# Side-chain replacements in a nanobody against a non-specific lipid-transfer protein

The target is a non-specific lipid-transfer protein from Solanaceae.

Target sequence: MAISRKLVKPLSLLLLYMVLLAESPPRAEAAITCSTVVNSLIPCLSYVMNGGKVPPTCCQGIKSLYGAAKTAADRRSVCSCLKTAASSVSGINFKNAAALPGKCGVKNIPFKISPKADCSKVK

Starting nanobody, numbered sequentially along the chain: QLQLQESGPGLVKPSETLSLTCTVSGGSVSSSNYFWGWIRQPPGKGLEWIGDIINGKLTNYNPSLENRVTISVDTSKNQFSLKLSSVTAADTAVYYCARGRVENYPQGAFDVRGQGTLVTVSS

The predicted pose of the binder on its target:
Amino acid sequence: MAISRKLVKPLSLLLLYMVLLAESPPRAEAAITCSTVVNSLIPCLSYVMNGGKVPPTCCQGIKSLYGAAKTAADRRSVCSCLKTAASSVSGINFKNAAALPGKCGVKNIPFKISPKADCSKVK
Amino acid sequence: QLQLQESGPGLVKPSETLSLTCTVSGGSVSSSNYFWGWIRQPPGKGLEWIGDIINGKLTNYNPSLENRVTISVDTSKNQFSLKLSSVTAADTAVYYCARGRVENYPQGAFDVRGQGTLVTVSS
Repeated sequence: MAISRKLVKPLSLLLLYMVLLAESPPRAEAAITCSTVVNSLIPCLSYVMNGGKVPPTCCQGIKSLYGAAKTAADRRSVCSCLKTAASSVSGINFKNAAALPGKCGVKNIPFKISPKADCSKVK
Repeated sequence: QLQLQESGPGLVKPSETLSLTCTVSGGSVSSSNYFWGWIRQPPGKGLEWIGDIINGKLTNYNPSLENRVTISVDTSKNQFSLKLSSVTAADTAVYYCARGRVENYPQGAFDVRGQGTLVTVSS
């Protein structure tokens, strides 16, 4: 329920502070687009193709997407975007792709990055 | 040593398609460690990023241009190209092809740039 203007009136400084906290911009759920998904993980490309060092920016991208995908629908969208990207890019070593979340300290990824993923089953 | 050289018409008529090619020497356009892109500088203005292509297939375009831009790779000629459709006088600029490192995407600046080619849009 929205806070009444009556609660705003009594004290300018303290109530303004509380109103500012209560009226923080709504957390705009960052719309998860395929552009955002793919671009966040571009730094991972050299590792998933060739192995070796995982760039820190790759792990940052994985953690960012993990935190942004808050609903099952978000996680299905990420799955679908990555499935499409995986089918478009030649030379991906899918063992490296599967190992990547663990190397970045991210657990409980509900799907594998694969052109064969069944994203409808992602929870 | 890596070199990038732009080529294409210096004069394009309004409403037509601007088409440029970048020839890569001393390196491979197919490398998984690099992405390839186009930037431009209109007269008296700063550099504007147009877009890039990663692994020959993954594209990212400046949102202000995205409905008019196509970037593609020709691995057999070691080239990548820009097509910008429906040009107007506002598209008059020096166009540069460029390379960046995948591990620094998207924040990484291009680390190699061509000499640039002036394209004038005029009747």

All structures and binding effects here are computational predictions, with no experimental measurements behind them.

## Trial 1: I54V and K57R

Together, the CDR2 replacements I54V and K57R are predicted to be neutral. Valine is a carbon shorter than isoleucine but still rests against target I42, and arginine only grazes target S88, as lysine does. The binder shifts and its V102 reaches target P43, with no net benefit. The starting design remains the parent.

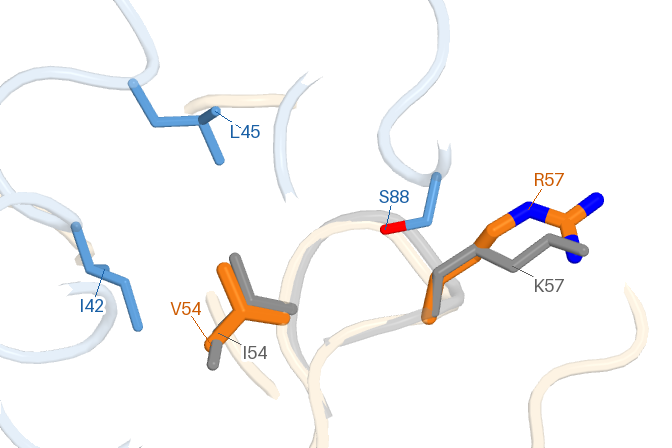
I54V and K57R near target I42, L45 and S88, with old side chains in gray, new ones in orange and target residues in blue. Only one of the repeated predictions is pictured each time, with dashes for its possible hydrogen bonds; the text counts only contacts that most of the models share.

## Trial 2: L58W

With L58W in CDR2, the design ranks about level with the parent. Leucine touches target V38 and V89, while the larger tryptophan also covers I42, L45 and A85, and binder K57 settles against target S88. The contacts do not explain why this wider hydrophobic coverage brings no gain. The parent is unchanged.

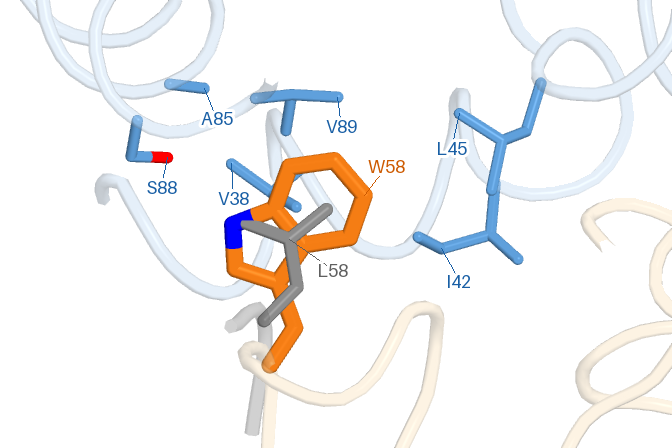
L58W with target V38, I42, L45, A85, S88 and V89.

## Trial 3: N33P and L58M

Combining N33P in CDR1 with L58M in CDR2 is predicted to be harmless. N33 only brushes target S46 and N50, whereas proline sits against L45 and S46. Methionine keeps target V89 but gives up V38. Binder S32 also loses its hydrogen bond to target N50, and binder Y105 its contact with target N39. Gains and losses may cancel, and neither replacement is kept.

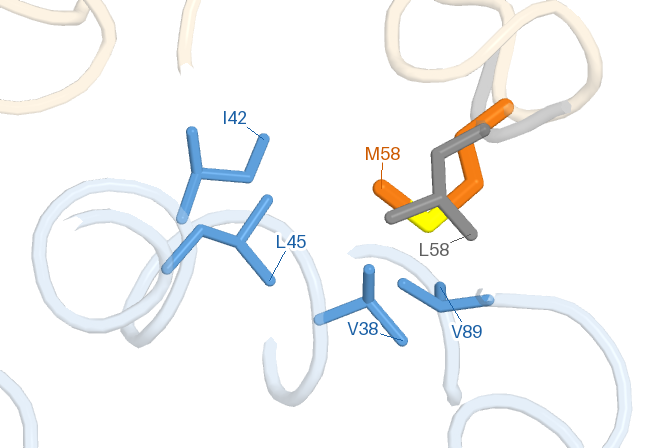
L58M beside target V38, I42, L45 and V89.

## Trial 4: N33S and N55G

The variant carrying N33S in CDR1 and N55G in CDR2 ranks far lower and is dropped. In the parent, N33 lightly touches target S46 and N50, and N55 lies against target V89. The variant cannot be placed reliably on the target, so its contacts are unknown. Glycine removes a side chain and may loosen CDR2, but the two effects cannot be separated.

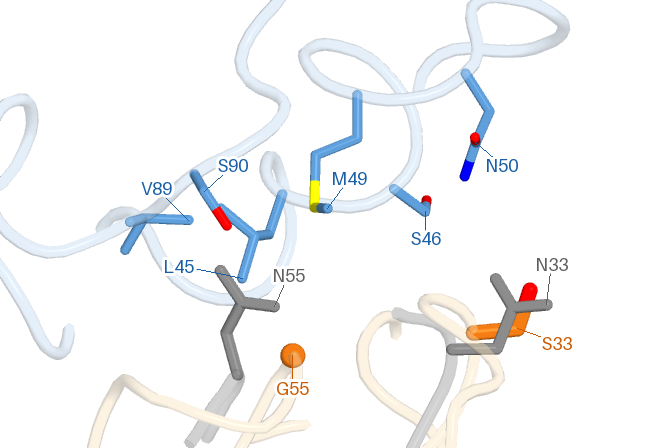
N33S and N55G with target L45, S46, M49, N50, V89 and S90.

## Trial 5: I54V

On its own, I54V is predicted to be neutral. Both branched hydrophobic side chains meet target I42, which suggests that the extra carbon of isoleucine contributes little here. The parent keeps I54.

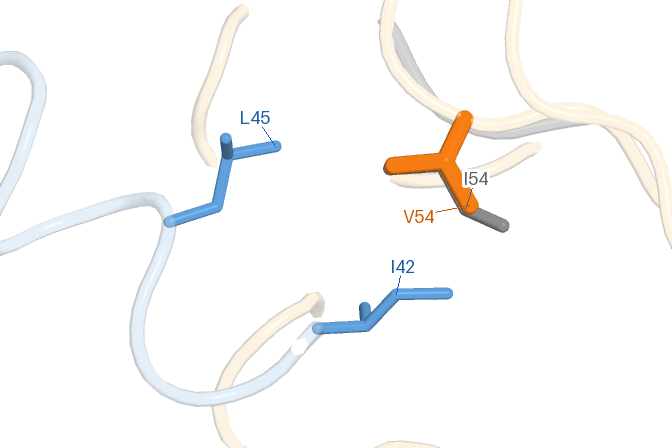
I54V next to target I42 and L45.

## Trial 6: V102I and Y105S

The CDR3 pair V102I and Y105S is predicted to be strongly deleterious. In the parent, both residues lean on target I42, and Y105 also meets target N39. No dependable arrangement emerges for the variant, which is discarded. Trading an aromatic ring for serine is the more drastic change and the likelier cause, although this trial does not isolate it.

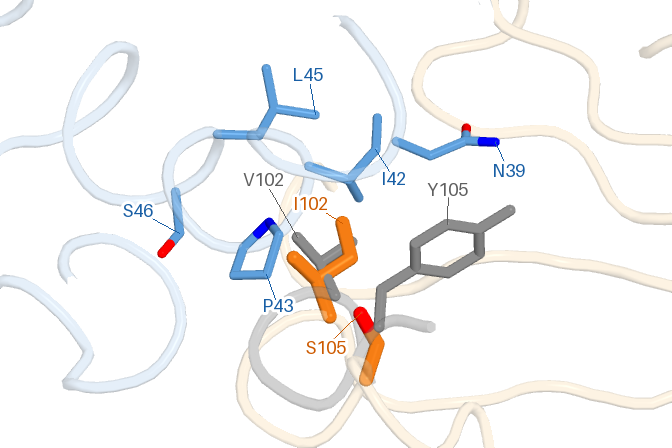
V102I and Y105S laid onto the parent's pose, with target N39, I42, P43, L45 and S46.

## Trial 7: N33H

N33H in CDR1 leaves the ranking essentially unchanged. Histidine makes fuller contact with target S46 than asparagine does, while binder L58 loses touch with target V38. As in the proline variant, closer contact from position 33 comes with a loss elsewhere. The replacement is not carried forward.

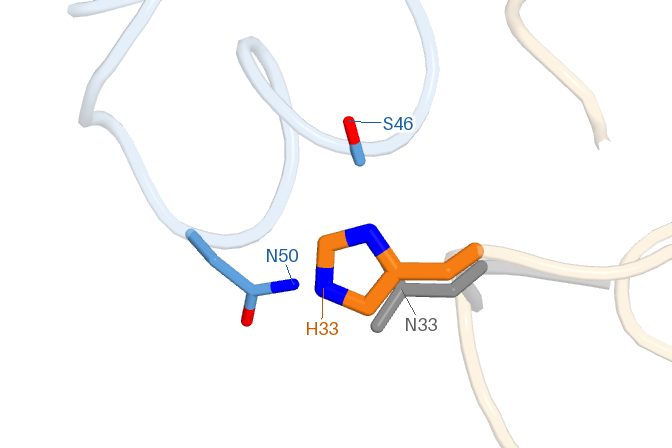
N33H near target S46 and N50.

## Trial 8: P106T

P106T in CDR3 ranks higher and gives the new parent. Proline only skims target N39, whereas threonine sits against target P43, and the binder changes position. Proline's ring restricts the backbone, so removing it may let CDR3 settle more comfortably on this helical part of the target.

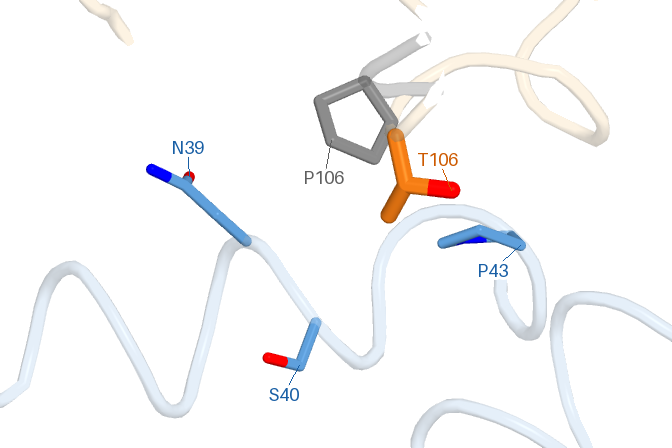
P106T with target N39, S40 and P43.

## Trial 9: Y105G

Y105G in CDR3 is predicted to be very harmful. Tyrosine lies across target N39 and I42, and with glycine in its place the complex cannot be modelled with confidence. Lost ring contacts and a more flexible loop could both contribute. The earlier drop with the Y105S pair also fits a need for the ring, and Y105 stays.

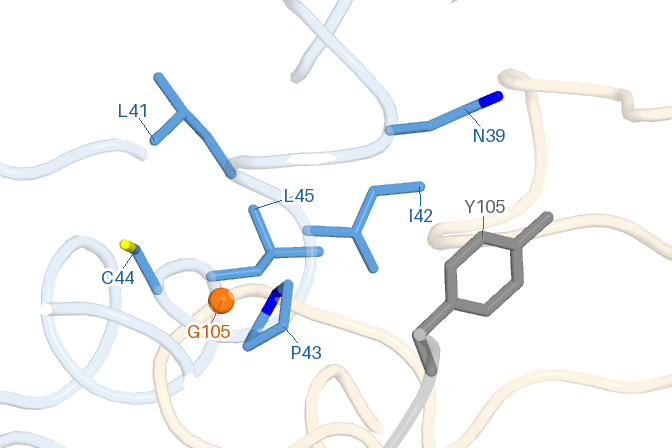
Y105G laid onto the parent's pose, with target N39, L41, I42, P43, C44 and L45.

## Trial 10: E103M

The CDR3 replacement E103M ranks lower and is not kept. Like glutamate, methionine touches target P55 and hydrogen-bonds through its backbone to target T57, although the binder shifts. These unchanged contacts do not account for the drop. A charged side chain may simply suit this site better than a hydrophobic one.

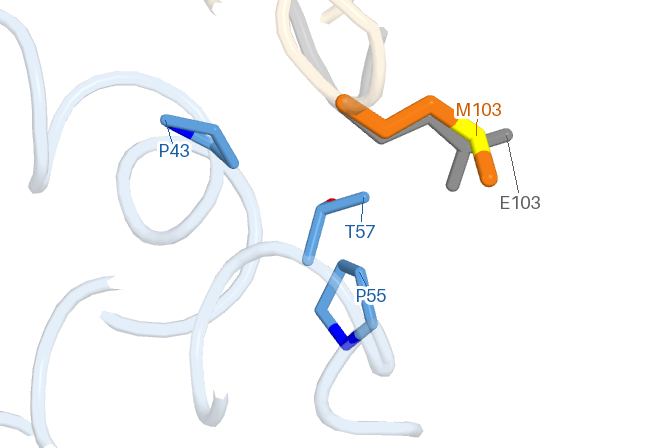
E103M beside target P43, P55 and T57.

## Trial 11: I54M and V102M

Introducing I54M in CDR2 and V102M in CDR3 is predicted to be highly deleterious. In the parent, I54 meets target I42, and V102 meets target I42 and P43. The variant's placement is too uncertain to assign contacts. Flexible methionines may fit around target I42 less well than the branched residues do, but either replacement could be responsible. Both are dropped.

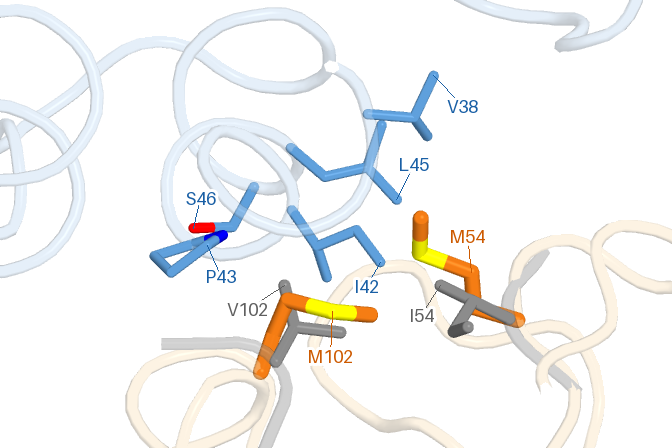
I54M and V102M laid onto the parent's pose, with target V38, I42, P43, L45 and S46.

## Trial 12: N55Y and K57Q

N55Y and K57Q, both in CDR2, are jointly predicted to be harmless. In this parent, N55 makes only glancing contact with target L45, M49, V89 and S90, whereas tyrosine rests on L45 and M49. Glutamine trades lysine's faint contact with target S88 for a hydrogen bond to S90, and binder N33 gains one to target S46. The added bonds may do little more than replace bonds to water. The parent stands.

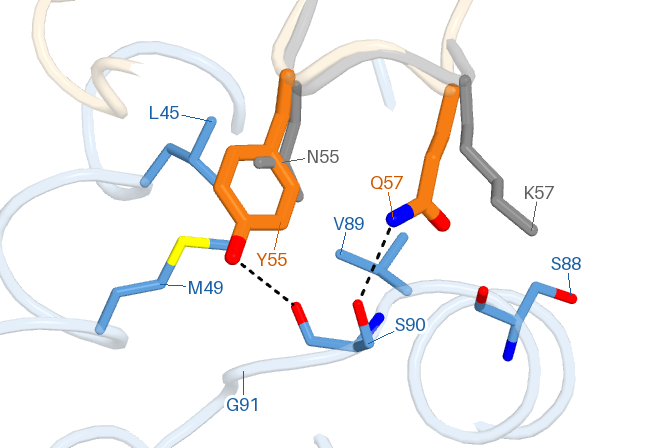
N55Y and K57Q with target L45, M49, S88, V89, S90 and G91, the parent laid onto the new pose.

## Trial 13: N55V

The N55V variant ranks alongside the parent. Valine replaces asparagine's loose contacts with a closer one to target V89, the binder moves, and its K57 comes against target S88. Pairing two valines is chemically reasonable, but it brings no evident advantage here and the parent keeps N55.

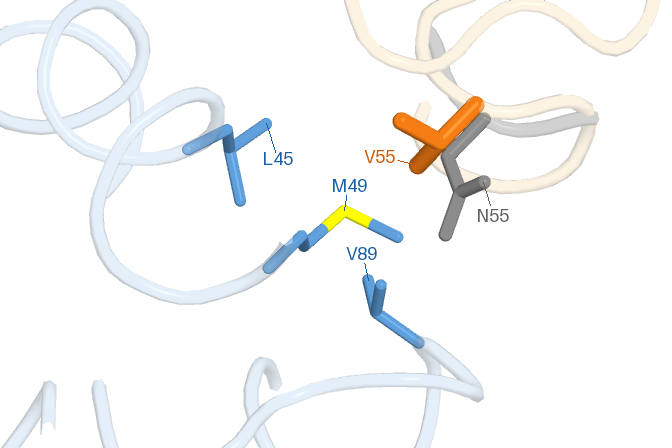
N55V with target L45, M49 and V89, the parent laid onto the new pose.

## Trial 14: N33D and N55G

Pairing N33D with N55G is predicted to be harmful. Aspartate turns a light touch on target S46 into a hydrogen bond, while glycine retains only a faint contact with target L45. Both variants containing N55G rank lower, whereas tyrosine and valine are tolerated there. This points to glycine, perhaps through added flexibility, though position 33 changes in both cases too. Neither replacement is kept.

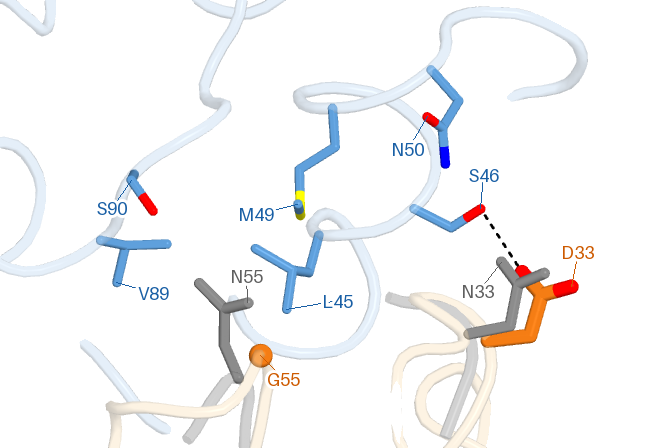
N33D and N55G near target L45, S46, M49, N50, V89 and S90.

## Trial 15: N55Y

Taken alone, N55Y is predicted to be neutral. The ring lies against target L45, M49 and V89, which asparagine only grazes. However, the binder shifts and its S32 loses contact with target M49, possibly offsetting the gain. The parent is retained.

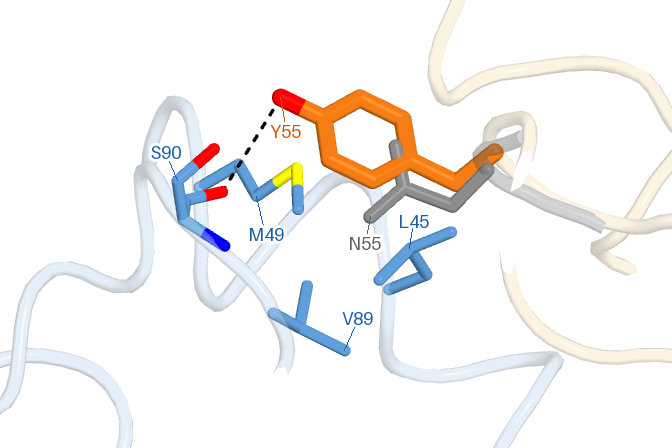
N55Y with target L45, M49, V89 and S90, the parent laid onto the new pose.

## Trial 16: V102F

V102F in CDR3 is predicted to be beneficial and joins P106T in the parent. Valine touches target I42 and P43, while phenylalanine keeps I42 and reaches L45 and S46 in place of P43. Binder N55 also gains a hydrogen bond to target S90. The rigid, flat ring plausibly covers the hydrophobic face of the helix better. Extra size at position 102 is therefore unlikely by itself to explain the drop with paired methionines.

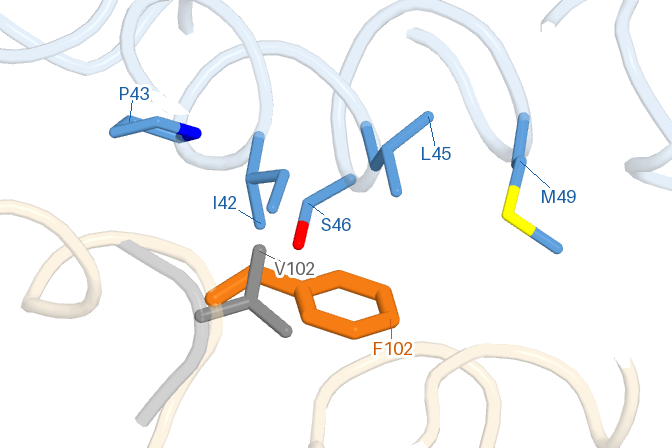
V102F with target I42, P43, L45, S46 and M49.

## Trial 17: E103S

With E103S in CDR3, the design ranks far lower. Glutamate lies against target P55 and makes a backbone hydrogen bond to target T57, while the serine variant has no trustworthy placement. Serine could in principle make the same backbone bond, so the side chain seems to matter. Given the smaller drop with methionine on an earlier parent, both length and charge may count. E103 stays.

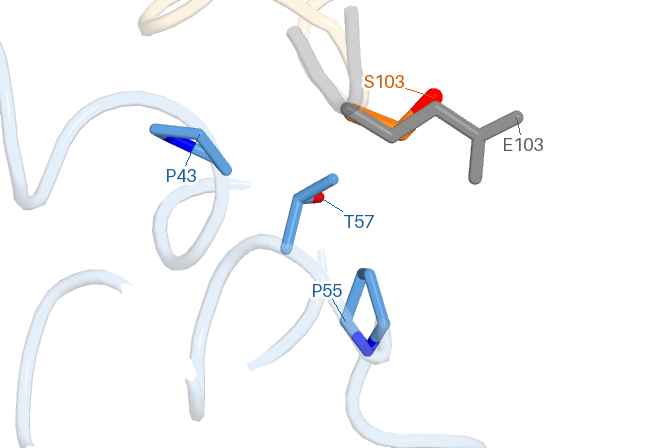
E103S laid onto the parent's pose, with target P43, P55 and T57.

## Trial 18: N55V and L58W

The CDR2 combination of N55V and L58W ranks higher, and both replacements are kept. Valine holds the contact with target V89 but gives up asparagine's hydrogen bonds to S90. Where leucine meets only target V38, tryptophan spans V38, I42, L45, A85 and V89 and hydrogen-bonds to S88. Its broad ring and NH group suit a hydrophobic patch with a polar edge. Each replacement is neutral alone on an earlier parent, so the gain may depend on their pairing, on the altered CDR3, or on both.

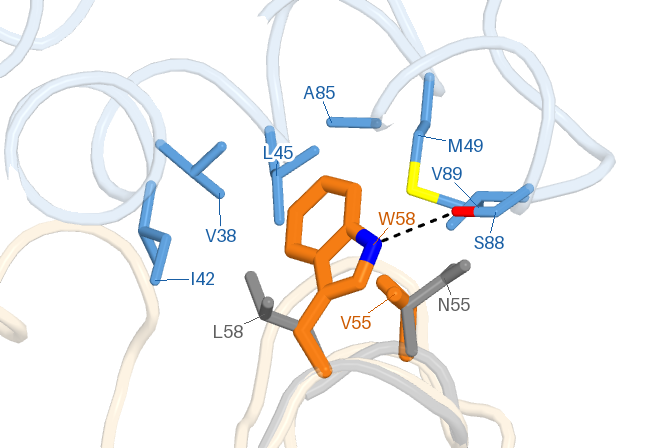
N55V and L58W with target V38, I42, L45, M49, A85, S88 and V89, the parent laid onto the new pose.

## The design with N55V, L58W, V102F and P106T

The best design overall carries these four replacements. It ranks far higher than the starting nanobody, and its interface is predicted with confidence.

Final sequence: QLQLQESGPGLVKPSETLSLTCTVSGGSVSSSNYFWGWIRQPPGKGLEWIGDIIVGKWTNYNPSLENRVTISVDTSKNQFSLKLSSVTAADTAVYYCARGRFENYTQGAFDVRGQGTLVTVSS

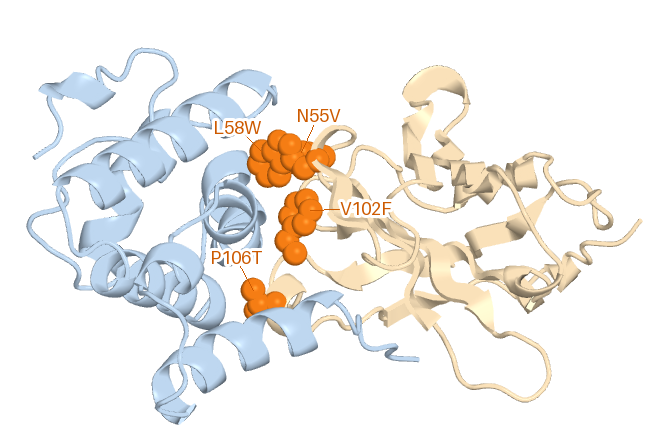
The whole final complex, with the target in pale blue, the binder in pale orange and side chains that differ from the start as orange spheres.

## What this target wants from a binder

The predictions favor hydrophobic and aromatic coverage of a mostly helical surface centered on target I42, which binder I54, W58, F102 and Y105 all touch. In CDR3, they favor aromatic rings at 102 and 105, threonine over proline at 106 beside target P43, and glutamate at 103 beside target P55 and T57. In CDR2, isoleucine or valine serves at 54, and valine at 55 together with tryptophan at 58 covers the patch around target V89 in the final design.

Polar residues complete the modelled interface, with hydrogen bonds from binder S32 to target S46 and N50, from binder N33 to target S46, and from binder N60 to target N39. Binder positions 32 and 60 are untested, while 33 and 57 accept some changes without benefit.

The predictions argue against removing the binder's Y105 ring or exchanging its E103 for serine or methionine. Glycine at 55 and methionines at 54 and 102 also look unfavorable, though that evidence comes only from paired replacements. Added contacts often leave the ranking unchanged, and a replacement that is neutral on one parent can still be part of a helpful combination on another.